Our starting design was a nanobody directed at a bacterial dienelactone hydrolase.

The target: MAKVPDSQVLADLDHVASWASRNGGDAHRLMITGFCWGGRITWLYAAHNPQLKAAVAWYGKLVGDTSLNSPKHPVDIATDLNAPVLGLYGGQDTSIPQESVETMRQALRAANAKAEIVVYPDAGHAFNADYRPGYHEASAKDGWQRMLEWFAQYGGKKANHSALRCLFGPTRPESV

The starting nanobody: EVQLVESGGGLVQAGGSLRLSCVASGITISGKTMAWYRQPPGNERDWVATIIRDNTYYADSVKGRFTVSRDNAKNTLYLQMNSLEPEDTATYYCWDNNRRIWGQGTLVTVSS

In silico complex, binder last:
């Protein structure tokens, strides 16, 4: 639900990144990933923070009408990305339909953005949430491996334990 | 109350052109994410084109032949279809992305 302005969420993430930097994270290896609603925020954060090194967005909304709380959606910030972004989407996802994925691909291509979108033809929404009906094991495992490779390629990943990394998404059982 | 009404369909020969209209009521379409879909006989609905604010996006099968646009003063979405092929035969639907509302559809038949 978009009861909080996107700008506040992005500012909160800046505070999380600062906190992580002070508590053992390497600020030169800042990376972000997120799921569902957090997947949308992951795209927006990649346009917001010029220090970000890599991002992986899982099944996040790409297209929508603007509002005071959501003045831009990922399709609107393709020209502003500061970091390589990997998008992971399900081909059977009714919440994020394939035309919105293709629309985003066209926007990214027009912007010459460093981004890649992978579509899993048999996966639905939230295909990485192994506690939900939409879980799709093959797609989840492939997506996880691609995420790790993306972070290693662009963020200098070592086992994900030594790099500054923000996991952003719903904090309770409805999402990862 | 929000209603989308498509018109402009009909029978046309291959190579011909048609312009579809979608008149909206109960909502102002200016700045909204609007789309055209089509449903070929016996098949699922396929995405055709989307307009998001000032940008347009197209399915590969229609790129270069179809143009989506809108007239805010008339509260109307358009689909200009050129170089029509028999494979374009379908019922064409207008779609409001945010409200998830379909129009009733308008049939386009392209004869060879």
């Amino acid at each position: 639900m978009a009861k909080v302005p996107d700008s506040q969420v992005l500012a909160d993430l800046d505070h999380v990144a600062s906190w992580a930097s002070r508590n053992g994270g390497d600020a030169h290896r800042l990376m972000i990933t997120g799921f569902c609603w957090g997947g949308r925020i992951t795209w927006l954060y990649a346009a917001h923070n010029p220090q970000l090194k890599a991002a992986v967005a899982w099944y996040g909304k790409l297209v929508g009408d603007t509002s005071l709380n959501s003045p831009k959606h990922p399709v609107d910030i393709a020209t502003d990305l500061n970091a390589p972004v990997l998008g992971l989407y399900g081909g059977q996802d009714t919440s994020i339909p394939q035309e919105s994925v293709e629309t985003m691909r066209q926007a990214l291509r027009a912007a010459n953005a460093k981004a890649e979108i992978v579509v899993y033809p048999d996966a639905g929404h939230a295909f990485n949430a192994d506690y939900r009906p939409g879980y799709h094991e093959a797609s989840a495992k492939d997506g996880w491996q691609r995420m790790l490779e993306w972070f290693a390629q662009y963020g200098g990943k070592k086992a994900n334990h030594s790099a500054l990394r923000c996991l952003f998404g719903p904090t309770r059982p409805e999402s990862v | 109350e929000v209603q989308l009404v498509e018109s402009g369909g009909g029978l046309v020969q291959a190579g011909g052109s048609l312009r579809l209209s979608c008149v909206a009521s109960g909502i102002t379409i200016s700045g909204k994410t609007m789309a055209w879909y089509r449903q070929p006989p016996g098949n699922e609905r396929d995405w055709v084109a989307t307009i998001i604010r000032d940008n347009t996006y197209y399915a590969d099968s229609v790129k270069g032949r179809f143009t989506v646009s809108r007239d805010n003063a008339k509260n109307t979405l358009y689909l200009q279809m050129n170089s029509l092929e028999p494979e374009d035969t379908a019922t064409y639907y207008c779609w409001d992305n945010n409200r998830r509302i379909w129009g009733q559809g308008t049939l386009v038949t392209v004869s060879s």

Residues are numbered sequentially along each chain, not by an antibody scheme. Every structure and every change in binding here came from computation, and none was measured at the bench.

The nanobody lay across a patch of loops and helices. On one side, its K32, T33 and N98 gathered around the target's D65, while its I52 rested on target V63 and V75 and its R53 paired with target D76. On the other, its framework residues Y37 and W47 covered the target's E99, and its Y57 lay farther along the same helix.

## Trial 1: I52L

Let's begin in CDR2, where I52 sat against the target's V63 and V75. The thing to know about I52L is that it weakened the predicted interaction. No reliable pose emerged, so we can only infer that leucine, though just as hydrophobic, branched in a place that suited these valines less.

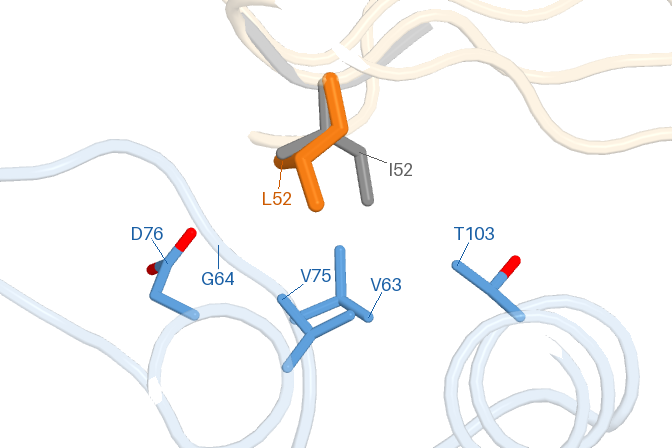
I52L, with the old side chain in gray, the new one in orange, and target V63, G64, V75, D76 and T103 in blue. Each close-up shows one of several predicted models, with close polar atoms joined by dashes; the text goes by what most predictions agree on, which may be fewer bonds.

## Trial 2: N97H

In CDR3, N97 only grazed the target's V63. N97H left the binder, by prediction, binding far more tightly, and it was carried forward. The histidine lay against target V63 and P97 and hydrogen-bonded to E99, while the binder's R100 gained a hydrogen bond to the backbone of target S95. The ring probably filled an underused space while offering the carboxylate a polar partner.

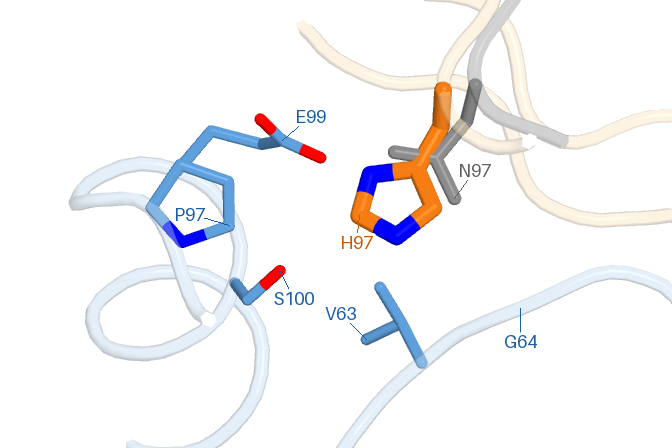
N97H among target V63, P97, E99 and S100.

## Trial 3: Y58E

The binder's Y58 hydrogen-bonded to target Q106 through its own backbone. The Y58E variant's modelled grip was tighter than before, so N97H/Y58E became the best design so far. Yet the glutamate hardly reached Q106, and although the binder's T33 settled against target V63, the contacts offered no clear explanation.

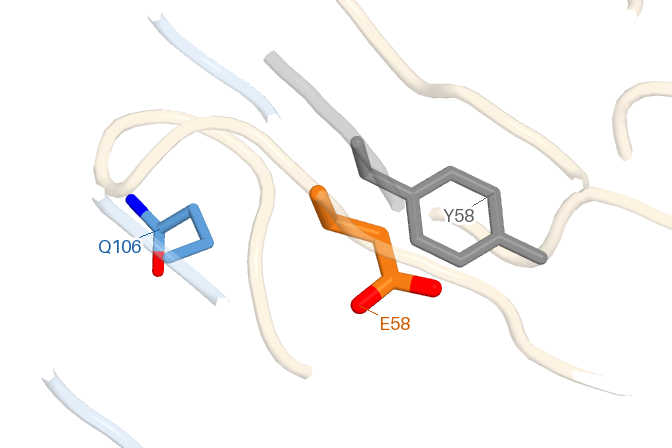
Y58E beside target Q106.

## Trial 4: R100S

Back in CDR3, R100 hydrogen-bonded to the backbone of target T94 and S95 and leaned on P97. Given R100S, the model expected greatly diminished binding. Serine made no lasting contact, presumably because it was too short to reach that loop.

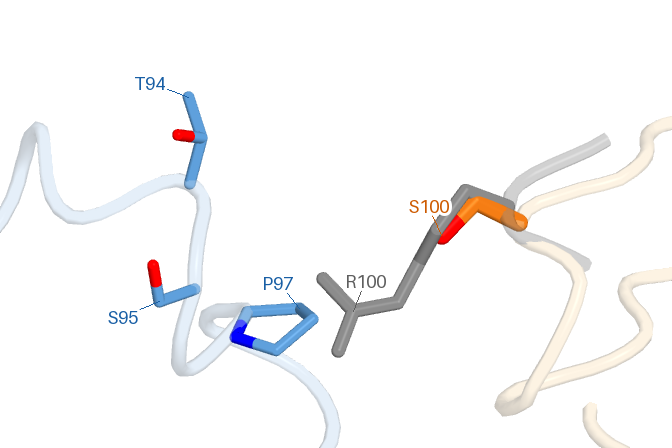
R100S with target T94, S95 and P97.

## Trial 5: R53N

Now consider the CDR2 arginine, R53, which formed a salt bridge with target D76, hydrogen-bonded to the G64 backbone and rested on T66. Carrying R53N, the binder was severely impaired in predicted binding relative to the best design so far. Asparagine kept none of those contacts, and the binder's K32 lost its salt bridge to target D65. Both reach and charge likely mattered.

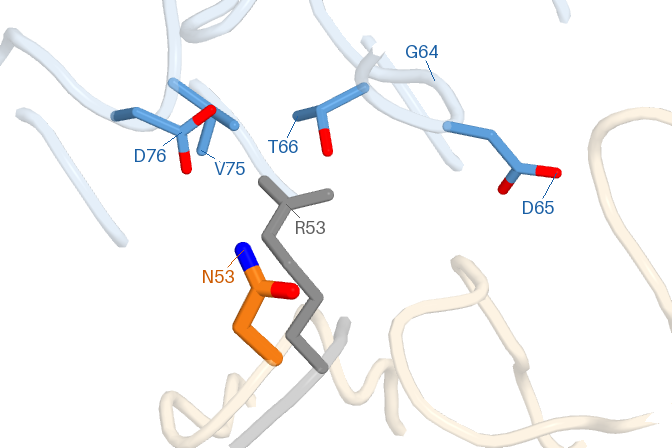
R53N with target G64, D65, T66 and D76.

## Trial 6: T50H

The binder's T50 nestled against target T103 and hydrogen-bonded to it. What T50H did was sharply weaken the computed interaction. There was no trustworthy pose to inspect, but a ring may have been too bulky for this spot.

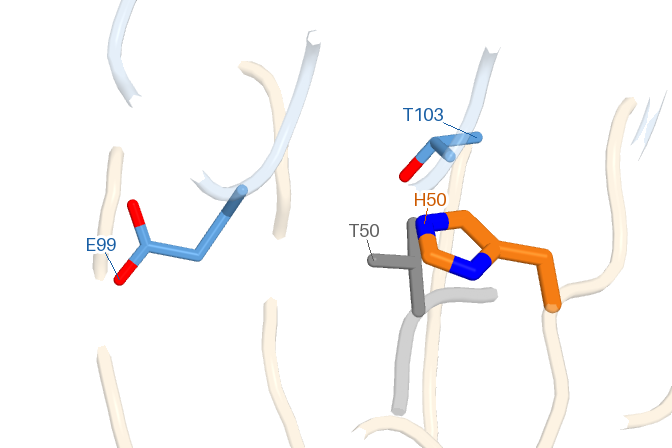
T50H near target E99 and T103.

## Trial 7: Y57V/E58I/R100K

Here three binder residues changed together. Y57 had covered target T103, Q106 and A107, E58 had brushed Q106, and R100 had held the target's T94–P97 loop. Y57V/E58I/R100K was predicted to leave the binder holding on far less tightly. The complex could not be placed with confidence, and we cannot pin the loss on any one substitution.

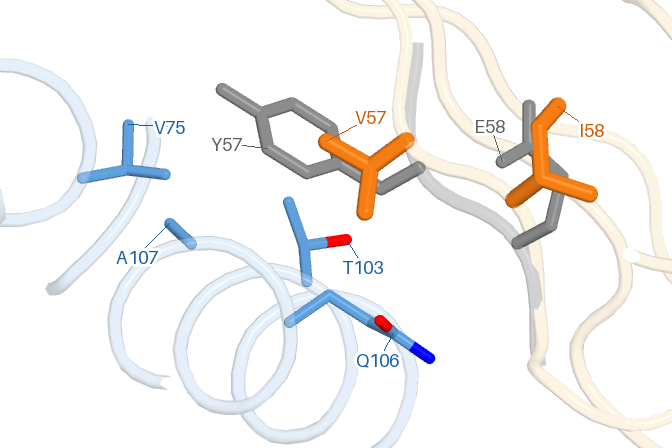
Y57V and E58I with target V75, T103, Q106 and A107.

## Trial 8: T50L

This trial put leucine in place of the binder's T50, the hydrogen-bond partner of target T103. The T50L variant's predicted grip was far looser than before, with no dependable pose. Leucine, like histidine, is larger than threonine and lacks its hydroxyl, which suggested a snug, polar site.

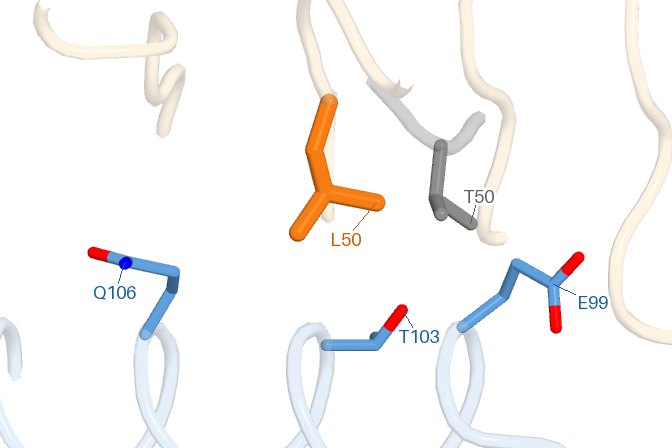
T50L near target E99, T103 and Q106.

## Trial 9: T50S/Y57V/A59L

The binder's T50 and Y57 both met the target helix around T103, while its A59 skimmed target Q106. Given T50S/Y57V/A59L, the model expected much poorer binding and found no convincing pose. Losing the broad tyrosine ring was a plausible cause, though this trial did not isolate it.

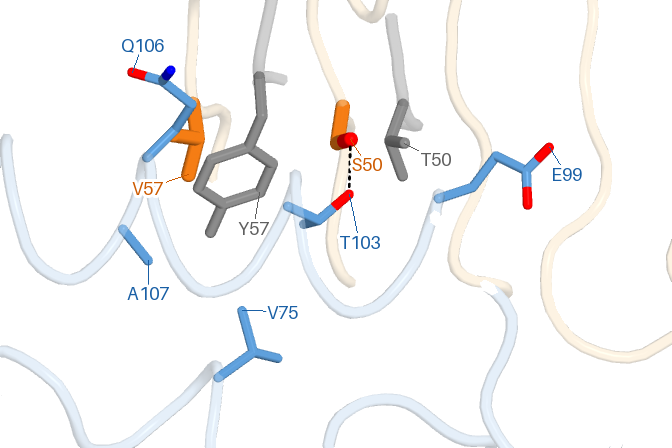
Y57V and T50S with target E99, T103, Q106 and A107.

## Trial 10: T33I/I52V/A59M

The binder's T33 touched target V63, its I52 touched V63 and V75, and its A59 only just reached Q106. Carrying T33I/I52V/A59M, the binder was improved in predicted binding, and all three joined N97H/Y58E in the best design so far.

The new I33 spread over target V63 and G64, V52 kept only V63, and M59 stayed peripheral. The binder's Y57 picked up target V75, although some contacts went, including the salt bridge from its K32 to target D65. Perhaps the hydrophobic side chains fitted better around the target's V63, but the credit belonged to the set.

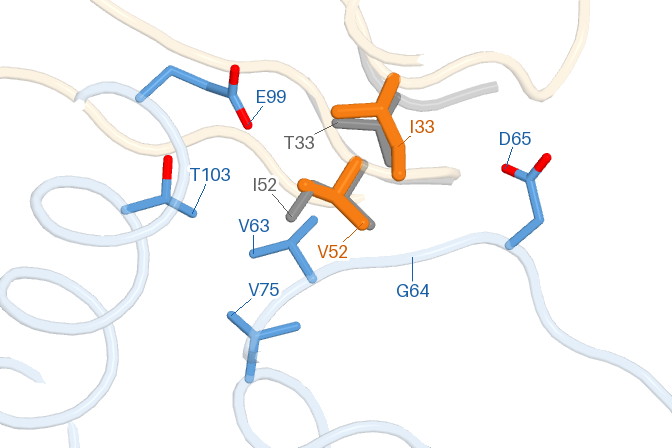
T33I and I52V with target V63, G64, D65 and V75.

## Trial 11: E58H

The binder's E58 still made only glancing contact with target Q106. The thing to know about E58H is that it left the predicted interaction about the same, so glutamate stayed. Histidine was similarly peripheral, though the binder's K32 regained its salt bridge to target D65. Apparently position 58 did not require a negative charge.

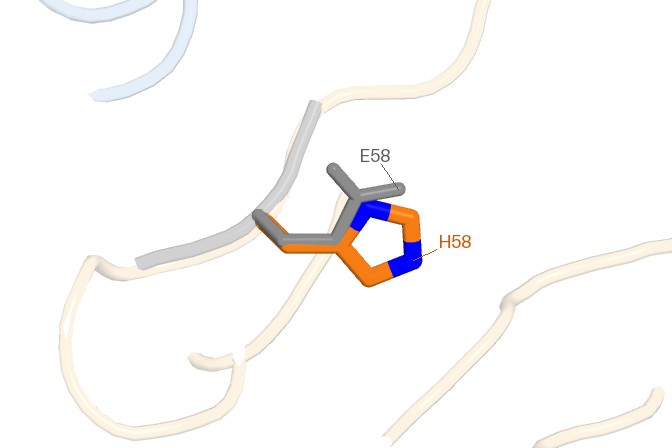
E58H, with no target residue near enough to draw.

## Trial 12: I33Y/V52G/R100A

The binder's I33 and V52 shared target V63, and its R100 bound the backbone of target T94 and S95. In the model, I33Y/V52G/R100A left the binder attached far less tightly, with no reliable pose. Shortening R100 had already been costly alone, and disturbed packing around target V63 may have added to that.

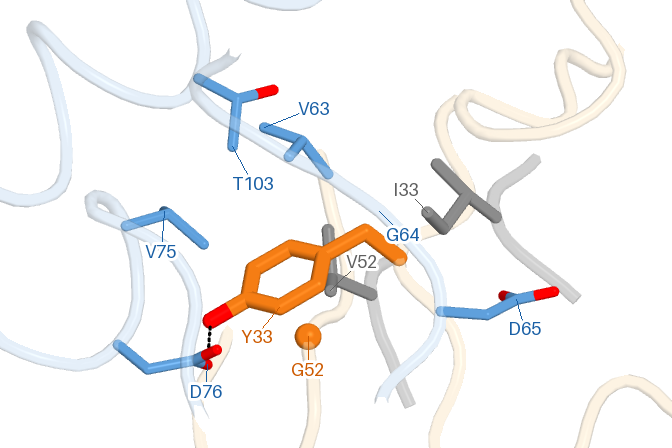
I33Y and V52G with target V63, G64, D65 and V75.

## Trial 13: G31S/I33P/Y57K

In CDR1, G31 brushed target D65 and I33 covered target V63 and G64, while in CDR2, Y57 spanned target V75, T103, Q106 and A107. The G31S/I33P/Y57K variant's computed grip was much looser than before. Its placement was uncertain. Proline might have distorted CDR1, or lysine might have been a poor substitute for the ring.

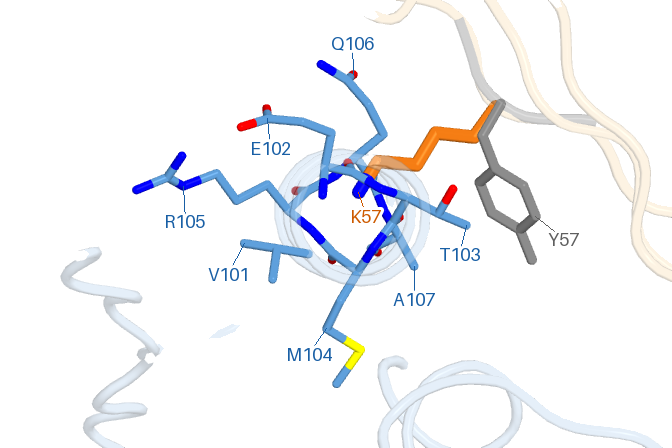
Y57K, with the variant laid onto the earlier design's pose, beside target V101 through A107.

## Trial 14: Y57R

This time the binder's Y57, lying on target V75, T103, Q106 and A107, changed alone. Given Y57R, the model expected greatly reduced binding and gave no dependable pose. A flexible, charged chain probably could not replace a flat aromatic face, which also fitted the losses in variants containing valine or lysine here.

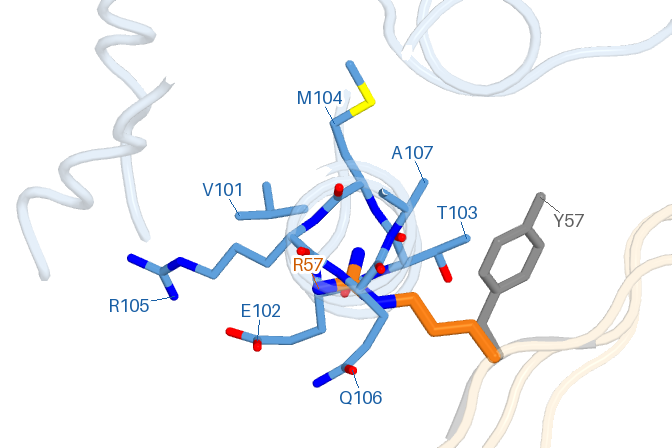
Y57R, superimposed on the earlier design's pose, beside target V101 through A107.

## Trial 15: H97Y

The binder's H97 rested on target P97 and E99 and hydrogen-bonded to the latter. Carrying H97Y, the binder was heavily impaired in modelled binding. Tyrosine touched target V63, P97, E99 and S100, but its hydrogen bond went to the V63 backbone instead of E99, and the binder's R100 lost its bond to target S95. Broader contact apparently could not make up for those polar interactions.

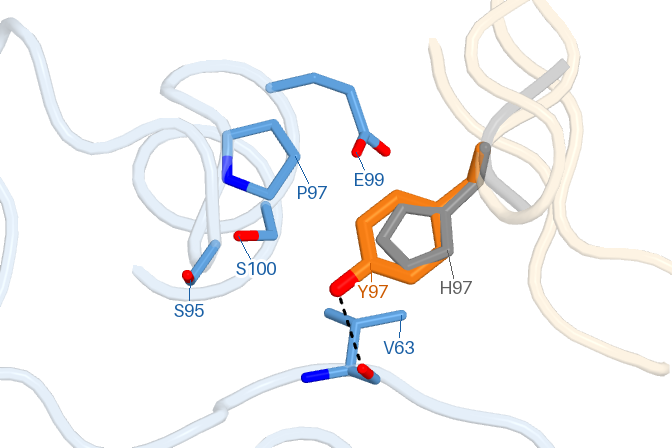
H97Y among target V63, S95, P97, E99 and S100.

## Trial 16: T50S/R53Q/M59H

The binder's T50 bonded to target T103, its R53 engaged G64, T66 and D76, and its M59 grazed Q106. The point about T50S/R53Q/M59H is that it weakened the predicted interaction. Serine preserved the T103 contacts, but glutamine only skimmed the arginine's former partners, and histidine made no stable contact. The binder's K63 also lost its hydrogen bond to target Q106. Given R53N, losing the arginine was the likeliest cause.

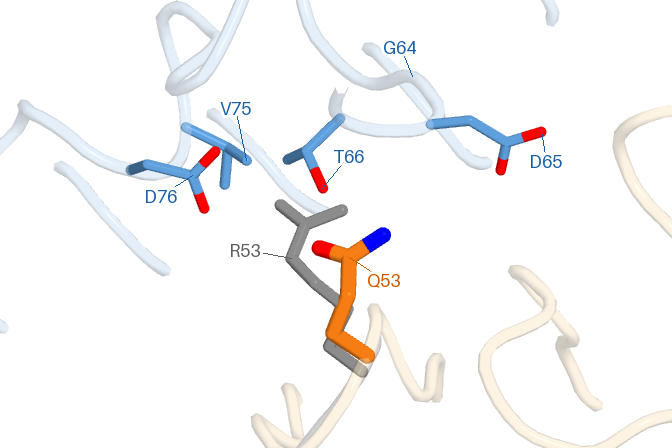
R53Q with target G64, D65, T66 and D76.

## Trial 17: H97N

This substitution restored the original asparagine in place of the histidine that met target P97 and E99. H97N was expected to leave the binder binding far less tightly, and no credible pose emerged. The design seemed to depend on histidine even with the later substitutions in place.

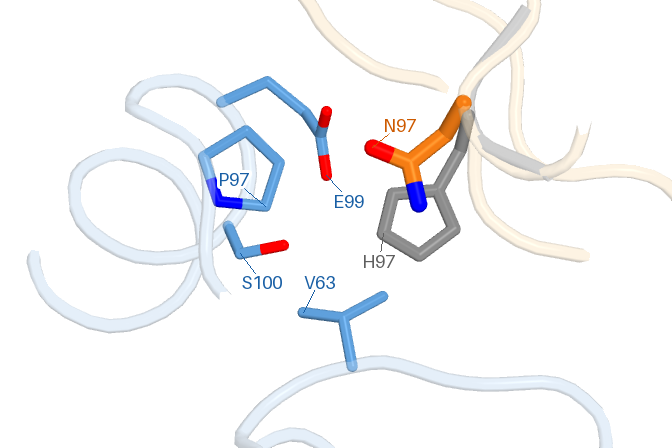
H97N, laid onto the earlier design's pose, with target V63, P97, E99 and S100.

## Trial 18: E58D

Here the binder's E58, at the fringe of target Q106, was shortened without changing its charge. The E58D variant's predicted grip was looser than before. Aspartate brushed Q106 just as glutamate had, so the contacts left this unexplained.

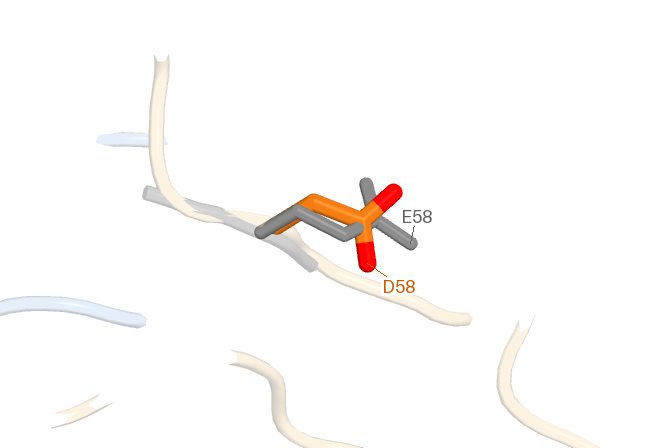
E58D, with no target residue close enough to show.

## What the predictions favored

The best design overall carried T33I/I52V/Y58E/A59M/N97H. It had a confidently modelled interface and was predicted to bind far better than the start.

Its sequence: EVQLVESGGGLVQAGGSLRLSCVASGITISGKIMAWYRQPPGNERDWVATIVRDNTYEMDSVKGRFTVSRDNAKNTLYLQMNSLEPEDTATYYCWDHNRRIWGQGTLVTVSS

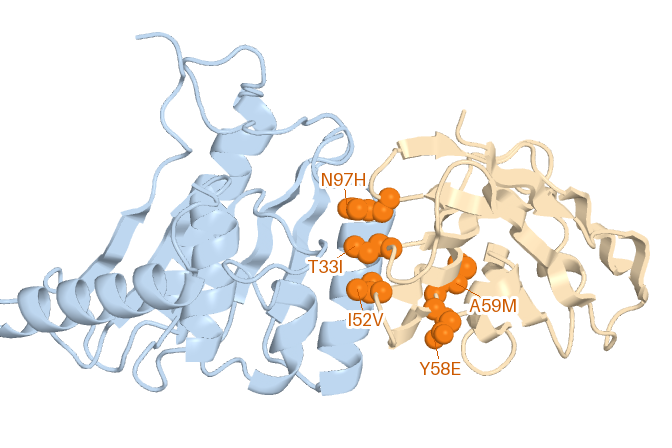
The whole final complex, with the target in pale blue, the binder in pale orange and side chains that differ from the start as orange spheres.

So what did this target want from a binder? The predictions favored histidine at 97, against target P97 and E99, and long arginines at 53 and 100, reaching target D76 and exposed loop backbone. Along the target helix, they favored an aromatic ring at 57 and a small hydroxyl-bearing residue at 50. Compact, branched hydrophobic residues at 33 and 52 suited target V63, though they arrived together with M59. The binder's Y37, W47 and W95 also surrounded target E99 but were never varied. At the peripheral position 58, glutamate and histidine did about equally well.

The predictions argued against shortening either arginine, adding bulk at 50, replacing the ring at 57, and using tyrosine or asparagine at 97, leucine at 52 or aspartate at 58.